A helical surface that intersperses acidic side chains with small hydrophobic patches poses a problem of balance: a binder must cover the nonpolar groups while finding partners for the polar ones, or leaving them in water. The flagellar protein FliJ from Rhodospirillales presents such a site, here to a nanobody.

Target sequence: MAEGLATLVRVNEWAVDNKRRELGVLLRELNELVDKLSYLEHEVVVEQDTATNDPEEAGFLYGVYAEGVIQRRQNFDAAIRDKEAEINVARESLNEAYRTLKKFEVIRDNRDAREQKERDHIDQTELNDVGLETHWRYNSKQ

Starting nanobody: DVQLQESGGGLVQAGGSLRLSCAASGSISRLLAMGWWRQAPGKEREFVARINRFGNIPLADSVKGRFTISIDSAENTLALQMNRLKPEDTAVYYCFALRRRSYWGQGTQVTVSS

The two are predicted to dock like this:
Amino acid sequence: MAEGLATLVRVNEWAVDNKRRELGVLLRELNELVDKLSYLEHEVVVEQDTATNDPEEAGFLYGVYAEGVIQRRQNFDAAIRDKEAEINVARESLNEAYRTLKKFEVIRDNRDAREQKERDHIDQTELNDVGLETHWRYNSKQ
Amino acid sequence: DVQLQESGGGLVQAGGSLRLSCAASGSISRLLAMGWWRQAPGKEREFVARINRFGNIPLADSVKGRFTISIDSAENTLALQMNRLKPEDTAVYYCFALRRRSYWGQGTQVTVSS
Repeated sequence: MAEGLATLVRVNEWAVDNKRRELGVLLRELNELVDKLSYLEHEVVVEQDTATNDPEEAGFLYGVYAEGVIQRRQNFDAAIRDKEAEINVARESLNEAYRTLKKFEVIRDNRDAREQKERDHIDQTELNDVGLETHWRYNSKQ
Repeated sequence: DVQLQESGGGLVQAGGSLRLSCAASGSISRLLAMGWWRQAPGKEREFVARINRFGNIPLADSVKGRFTISIDSAENTLALQMNRLKPEDTAVYYCFALRRRSYWGQGTQVTVSS
């Protein structure tokens, strides 16, 4: 009974941890793509500056270079979109696992609260009985 | 499109602090990153700091421990807190935003005197 509920909580904690780990991997992969795209955009700024400062030969080479940048940007855009879709799926899976865990935690907490309330009632009844008996004996001598 | 406007630059003594701000007009919810680059006279533009959408915050080695970058989503602003400034930090600081390509502000001058 109590072990069964604790097992369900533990199993679902493990499931949440696994989903969180999976999401973490995907987030790291997305950040790597963003980092790489940021480096490409820095490269573009540097190459533009070079072409502007030496327009004769560097300008022609920059034109050829810029066409390649369009393709590289498109490739990053596609990879980032795909990764974002994977992350969305993983996030929904984690949310579902967390809801299931929460369900069992609430059941456990409600059970624990009832048991504590019953224990507190017993303690108060015992204290009241001692106090009444002491009061009775004292007053009876008077 | 995103339009960016920097502010907060100025003249400061070495060892001092400045806080740069970058106001973004337009939606920032679809940006992949926002950040700062700087360009000293006669030098190439160099990376300073970036906030990636999902939490990574890369900083240039030369500013780690001294500069802090943050975004206020409610105000649509990017901030760069610069502490313990050195003369070599003198540069025009550009705010940038990244979506499918980069968007840049006009820059704000930071001058650090000895």

All structures are computed, and every verdict on binding rests on those modelled interfaces rather than on measurement. Residues are numbered sequentially along each chain, not by an antibody scheme.

Initially, the nanobody's CDR2 loop lies against target Leu27, Leu30 and Asn31 and forms salt bridges to Asp35 and Glu84. CDR1 touches target Ile80, CDR3 meets Leu37, Ser38, Glu41 and Asp77, and framework tryptophans cover His42 and Val45. Each design is compared with the reference, the best design so far.

## Design 1: A33E

A33E on FliJ: probable large improvement. In CDR1, Ala33 only grazes target Val34, whereas glutamate hydrogen-bonds to target Ser38. That bond may outweigh the unfavorable proximity of target Asp35. Elsewhere, binder Arg101 settles against target Arg73, and binder Asn56 loses its packing on target Asn31. This design becomes the reference.

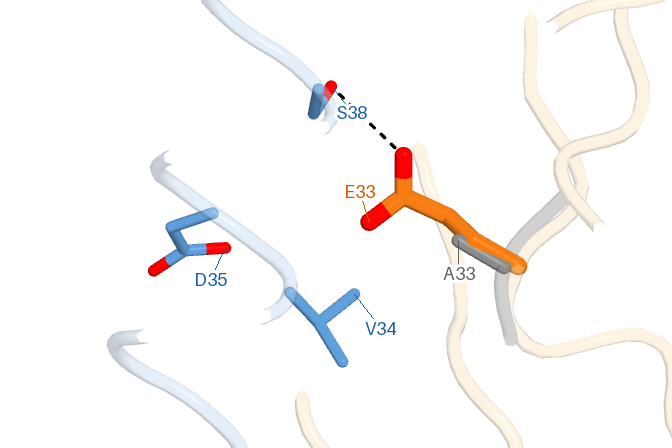
A33E, with the old side chain in gray, the new one in orange, and target Val34, Asp35 and Ser38 in blue. These views use one predicted model apiece and draw its polar contacts as dashes; a bond that most other predictions lack is treated as absent in the text.

## Design 2: R101N

Where R101N is made, predicted affinity slips. Arg101 of CDR3 lies against target Arg73 despite their like charges, as arginines can. The shorter asparagine hardly reaches it, and binder Ser102 loses its backbone hydrogen bond to target Glu41. The packing seems worth more than the repulsion costs.

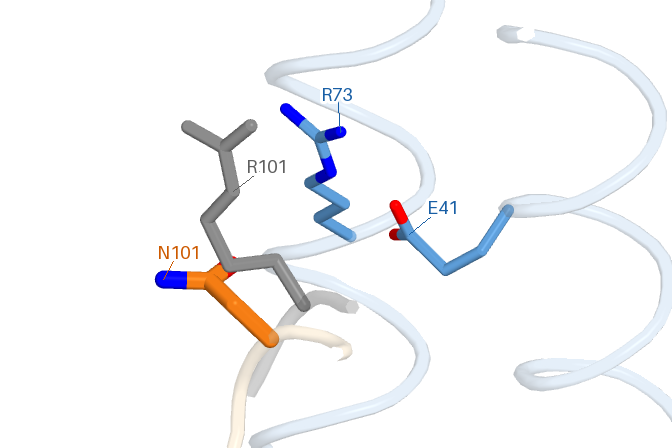
R101N beside target Glu41 and Arg73.

## Design 3: R101G

Mutant R101G is classified by prediction as strongly affinity-reducing. Glycine removes the side chain that meets target Arg73, and the complex can no longer be modelled reliably. Lost packing and a more flexible CDR3 are plausible causes. The reference keeps Arg101.

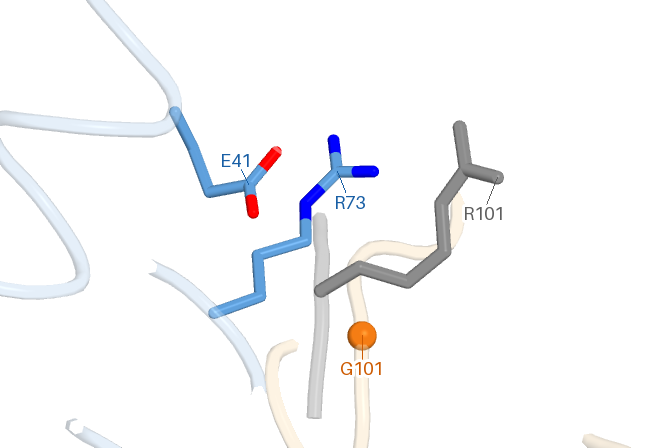
R101G with target Glu41 and Arg73.

## Design 4: S102D

S102D on this target: probable severe impairment. Ser102 of CDR3 rests against target Glu41 and shares a backbone hydrogen bond with it. Aspartate yields no dependable pose, so repulsion between the neighboring carboxylates is an inference only.

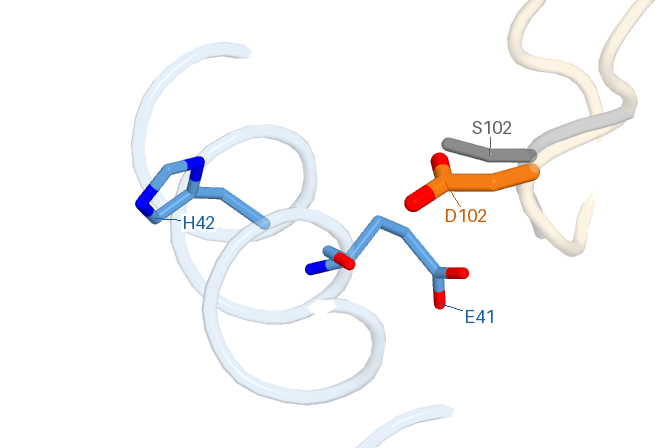
S102D laid onto the earlier design's pose, near target Glu41 and His42.

## Design 5: S102P

With S102P, modelled affinity is preserved. Proline still contacts target Glu41 but gives up the backbone hydrogen bond. New hydrogen bonds, from binder Glu44 to target Asn53 and from binder Arg50 to target Ser38, may compensate. The reference is unchanged.

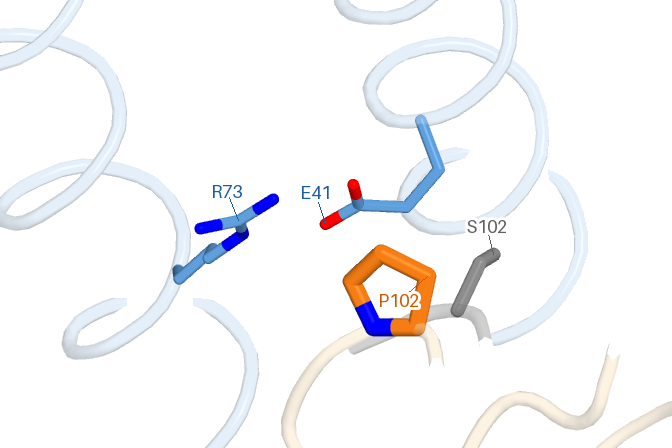
S102P shown with target Glu41 and Arg73.

## Design 6: S102M

For S102M, the computed classification is affinity-enhancing. Methionine also lies against target Glu41 without the backbone bond. Binder Glu33 and Trp37 gain hydrogen bonds to target His42, as does binder Glu44 to target Asn53, and the like-charge approaches to target Asp35 and Arg73 disappear. A long, uncharged side chain may seat the whole interface better. The replacement is carried forward.

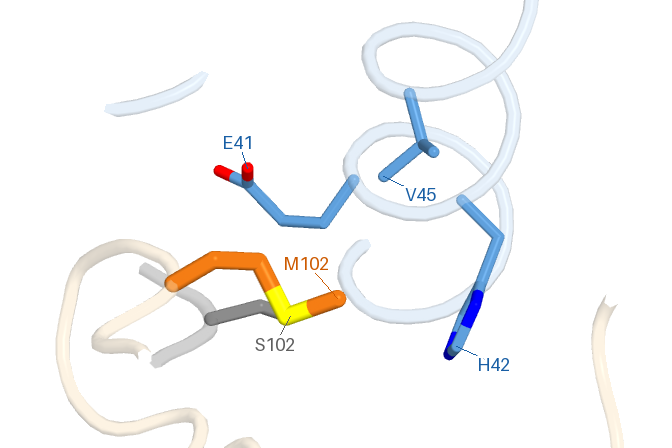
S102M alongside target Glu41, His42 and Val45.

## Design 7: F54Y

F54Y on FliJ: probable impairment. Phe54 of CDR2 covers target Leu30, Asn31 and Val34. Tyrosine instead meets Leu27 and Leu30 and hydrogen-bonds to target Glu84. The new bond apparently fails to repay the altered packing of the ring.

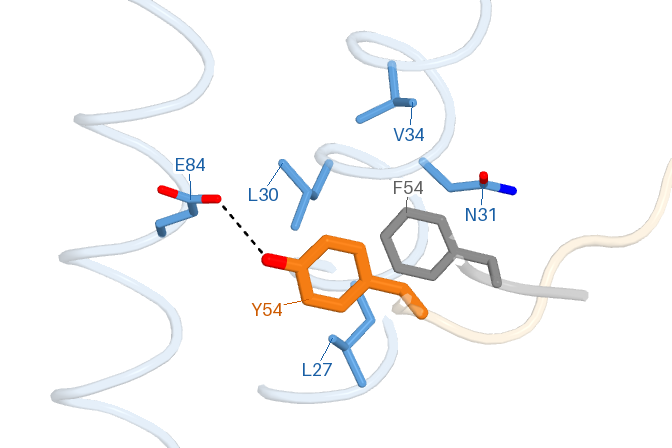
F54Y among target Leu27, Leu30, Asn31, Val34 and Glu84.

## Design 8: E33A

Where E33A is made, expected affinity falls steeply. Returning to alanine removes the group that hydrogen-bonds to target Ser38 and His42, and the binder's placement becomes uncertain. Even with Met102 present, the binder seems to depend on a polar contact here.

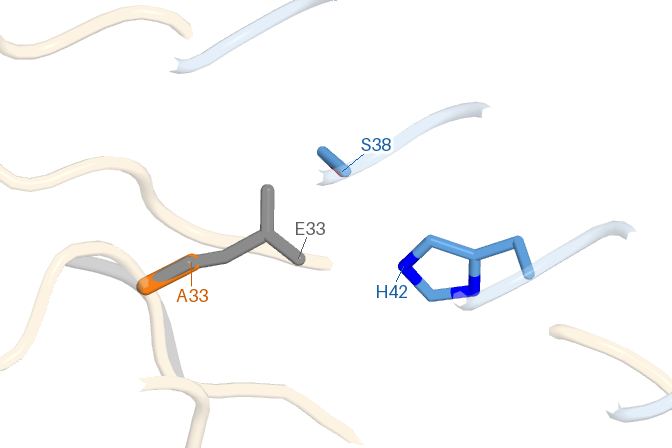
E33A superposed on the earlier design's pose, with target Ser38 and His42.

## Design 9: R53Y

Mutant R53Y is predicted to be affinity-neutral. Arg53 of CDR2 forms a salt bridge with target Glu84, while tyrosine finds no lasting contact. The bridge probably contributes little, as is common when water competes for both charges. The reference retains arginine.

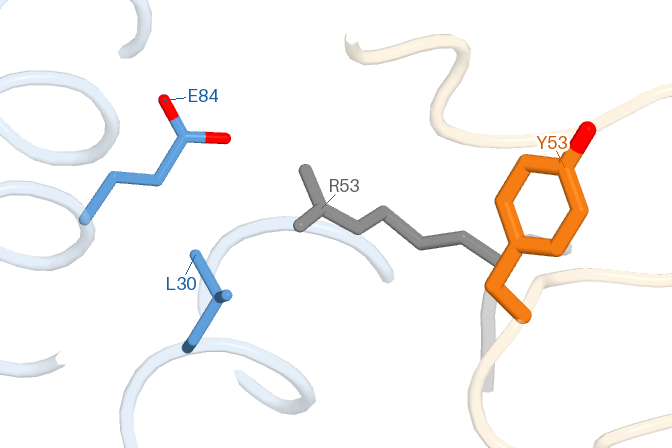
R53Y with target Leu30 and Glu84.

## Design 10: R99Y

R99Y on the target: probably a wash. Arg99 of CDR3 only brushes target Leu37, and tyrosine touches Leu37 and Arg81 just as lightly. The position appears peripheral, and the replacement is not kept.

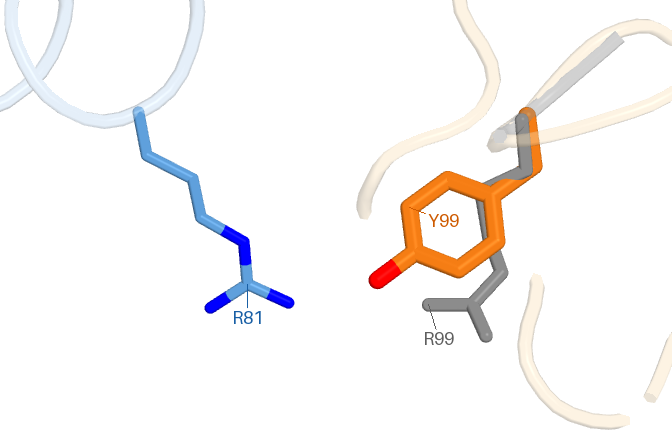
R99Y near target Arg81.

## Design 11: F96D

With F96D, computed affinity drops sharply. Phe96, at the base of CDR3, lies against target His42, whereas the aspartate design has no trustworthy pose. Exchanging an aromatic ring for a small charged group probably sacrifices that packing and may also disturb the nanobody itself.

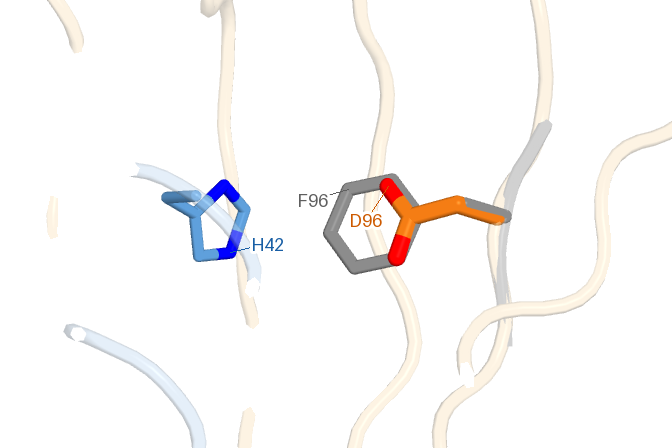
F96D placed on the earlier design's pose, beside target His42.

## Design 12: R30K

The predicted classification of R30K is affinity-neutral. Arg30 of CDR1 pairs with target Glu84, which lysine scarcely reaches despite carrying the same charge. This salt bridge also looks dispensable. The reference stands.

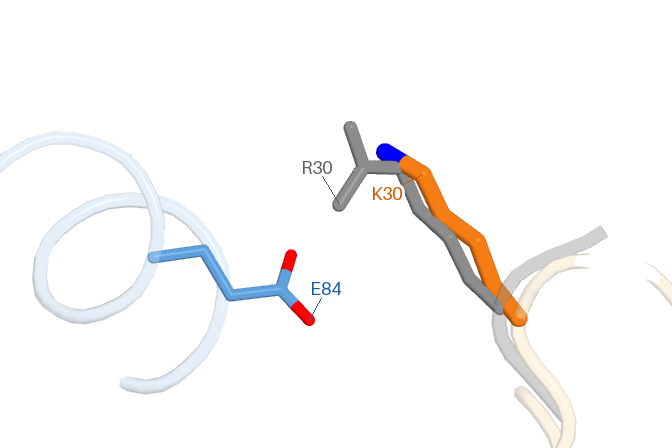
R30K and target Glu84.

## Design 13: M102Q

M102Q on FliJ: probably no real change. Glutamine maintains the packing against target Glu41, although target His42 loses its hydrogen bonds to binder Glu33 and Trp37 and its contact with binder Arg50. A long, neutral side chain may therefore explain the earlier gain at this position better than those bonds do. Methionine stays.

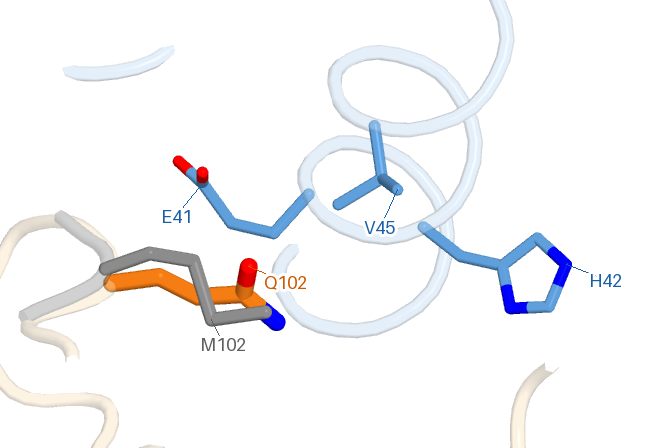
M102Q with target Glu41, His42 and Val45.

## Design 14: P58V

Where P58V is made, predicted affinity climbs. Neither proline nor valine at this CDR2 position touches the target consistently, so the contacts do not explain the gain. An indirect effect on backbone shape is possible. This design becomes the reference.

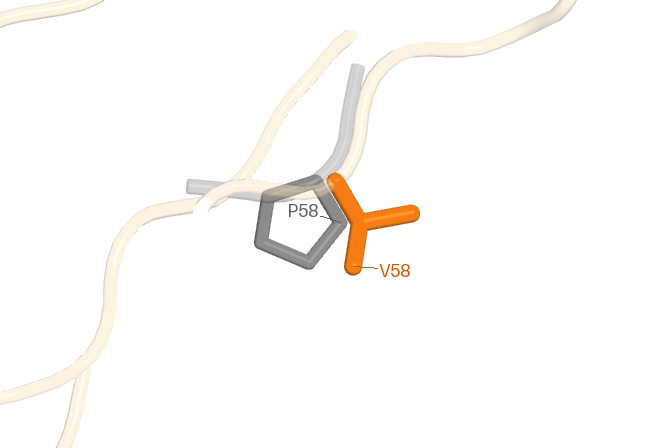
P58V, with no target residue close enough to be drawn.

## Design 15: R53K

Mutant R53K is computed to be affinity-neutral. Lysine makes only glancing contact with target Glu84, and binder Arg30 loses its salt bridge to that residue as well. Losing both bridges without evident cost suggests that Glu84 is no anchor. The replacement is set aside.

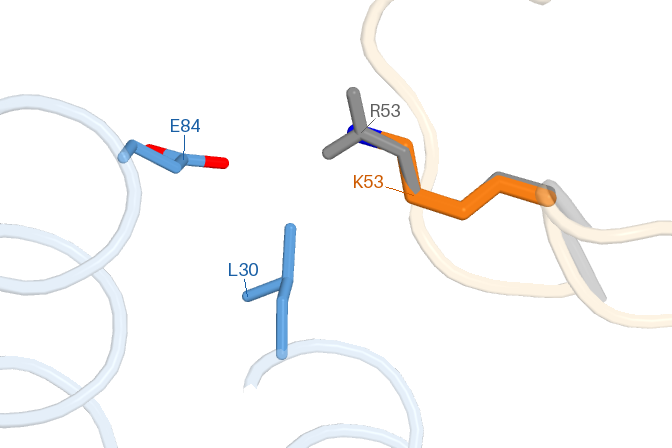
R53K near target Leu30 and Glu84.

## Design 16: N52K

N52K on this target: probable large impairment. Asn52 of CDR2 hydrogen-bonds to target Asn31 and Asp35. Lysine forms a salt bridge with Asp35, but binder Phe54 and Asn56 also lose hold of Asn31. The longer side chain probably disrupts a closely fitted polar network, which new CDR3 packing against target Arg73 and His42 does not make good.

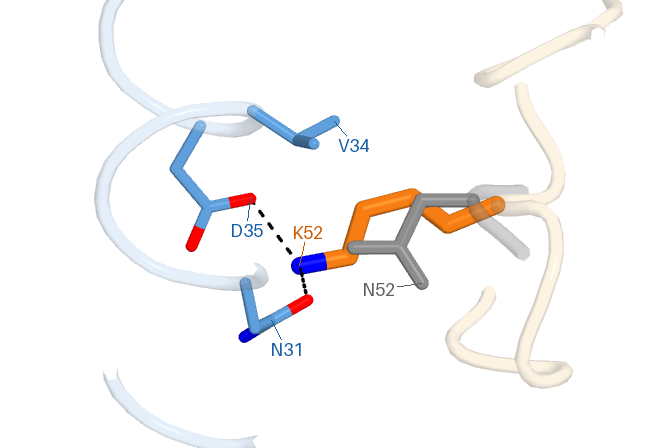
N52K beside target Asn31, Val34 and Asp35.

## Design 17: F54W

With F54W, modelled affinity falls markedly. Tryptophan keeps target Leu30 and adds Leu27, Val34 and Glu84 but, like tyrosine, leaves Asn31. Binder Glu33 loses its bond to target His42 and approaches the like-charged Asp35, while binder Leu32 and Glu44 lose packing on target Val34 and Asp49, respectively. Although binder Arg50 gains a salt bridge to Asp35, the bulkier ring seems to force a poorer fit.

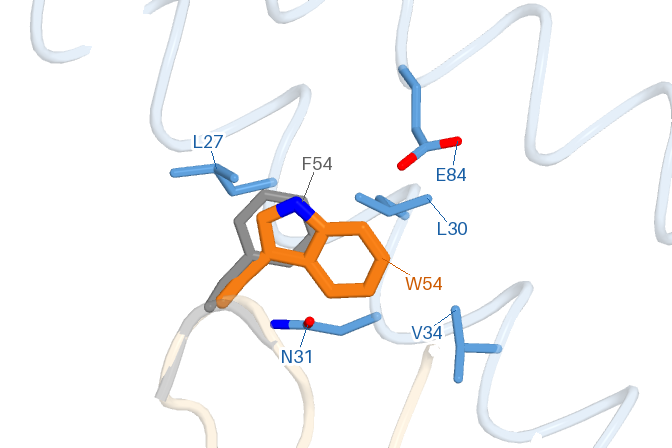
F54W, with the old binder laid onto the new pose, among target Leu27, Leu30, Asn31, Val34 and Glu84.

## Design 18: E33S

For E33S, the predicted classification is affinity-neutral. Serine keeps the hydrogen bond to target Ser38 but not the one to His42. Binder Trp37 and Arg50 also lose hydrogen bonds, while binder Asn56 gains one to target Asp35. Since serine serves where alanine does not, bonding to Ser38 is probably what matters. The reference keeps glutamate.

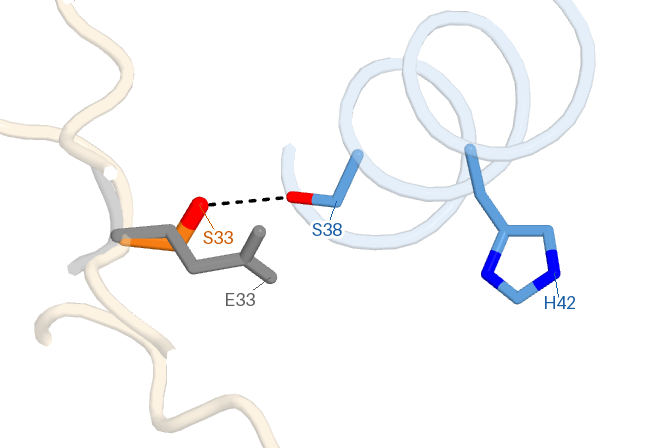
E33S with target Ser38 and His42.

## The resulting interface

The best design overall is A33E+P58V+S102M, which has a confidently modelled interface and is predicted to bind far better than the starting nanobody.

Final sequence: DVQLQESGGGLVQAGGSLRLSCAASGSISRLLEMGWWRQAPGKEREFVARINRFGNIVLADSVKGRFTISIDSAENTLALQMNRLKPEDTAVYYCFALRRRMYWGQGTQVTVSS

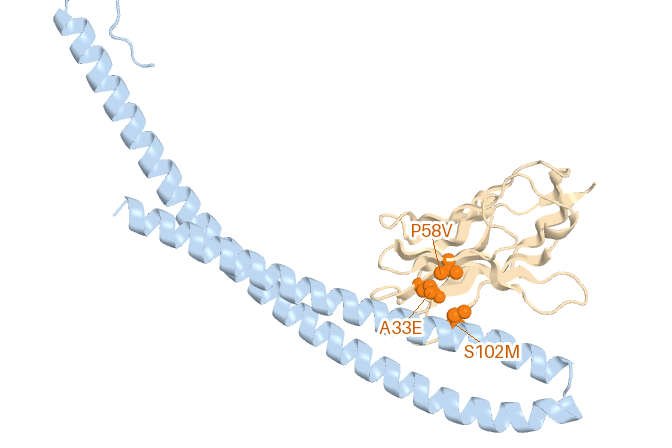
The whole final complex, with the target in pale blue, the binder in pale orange, and the side chains changed by A33E+P58V+S102M as orange spheres.

The predictions favor a binder fitted closely along the target helix from Leu30 to His42. Binder position 33 calls for a hydrogen-bonding partner for target Ser38, either glutamate or serine. In CDR2, the compact amide of Asn52 suits target Asn31 and Asp35, and the plain ring of Phe54 suits Leu30 and Asn31. Valine is preferred to proline at binder position 58, for reasons that remain unclear.

In CDR3, the models favor aromatic Phe96 against target His42, the long side chain of Arg101, and an extended neutral residue, methionine or glutamine, at position 102 against target Glu41. Binder positions 30, 53 and 99 tolerate the replacements tried, and salt bridges to target Glu84 appear optional.

The binder residues to avoid, by these predictions, are alanine at 33, lysine at 52, larger aromatics at 54, aspartate at 96 or 102, and asparagine or glycine at 101. Acidic as this site is, the predictions favor well-fitted packing and hydrogen bonds over additional salt bridges.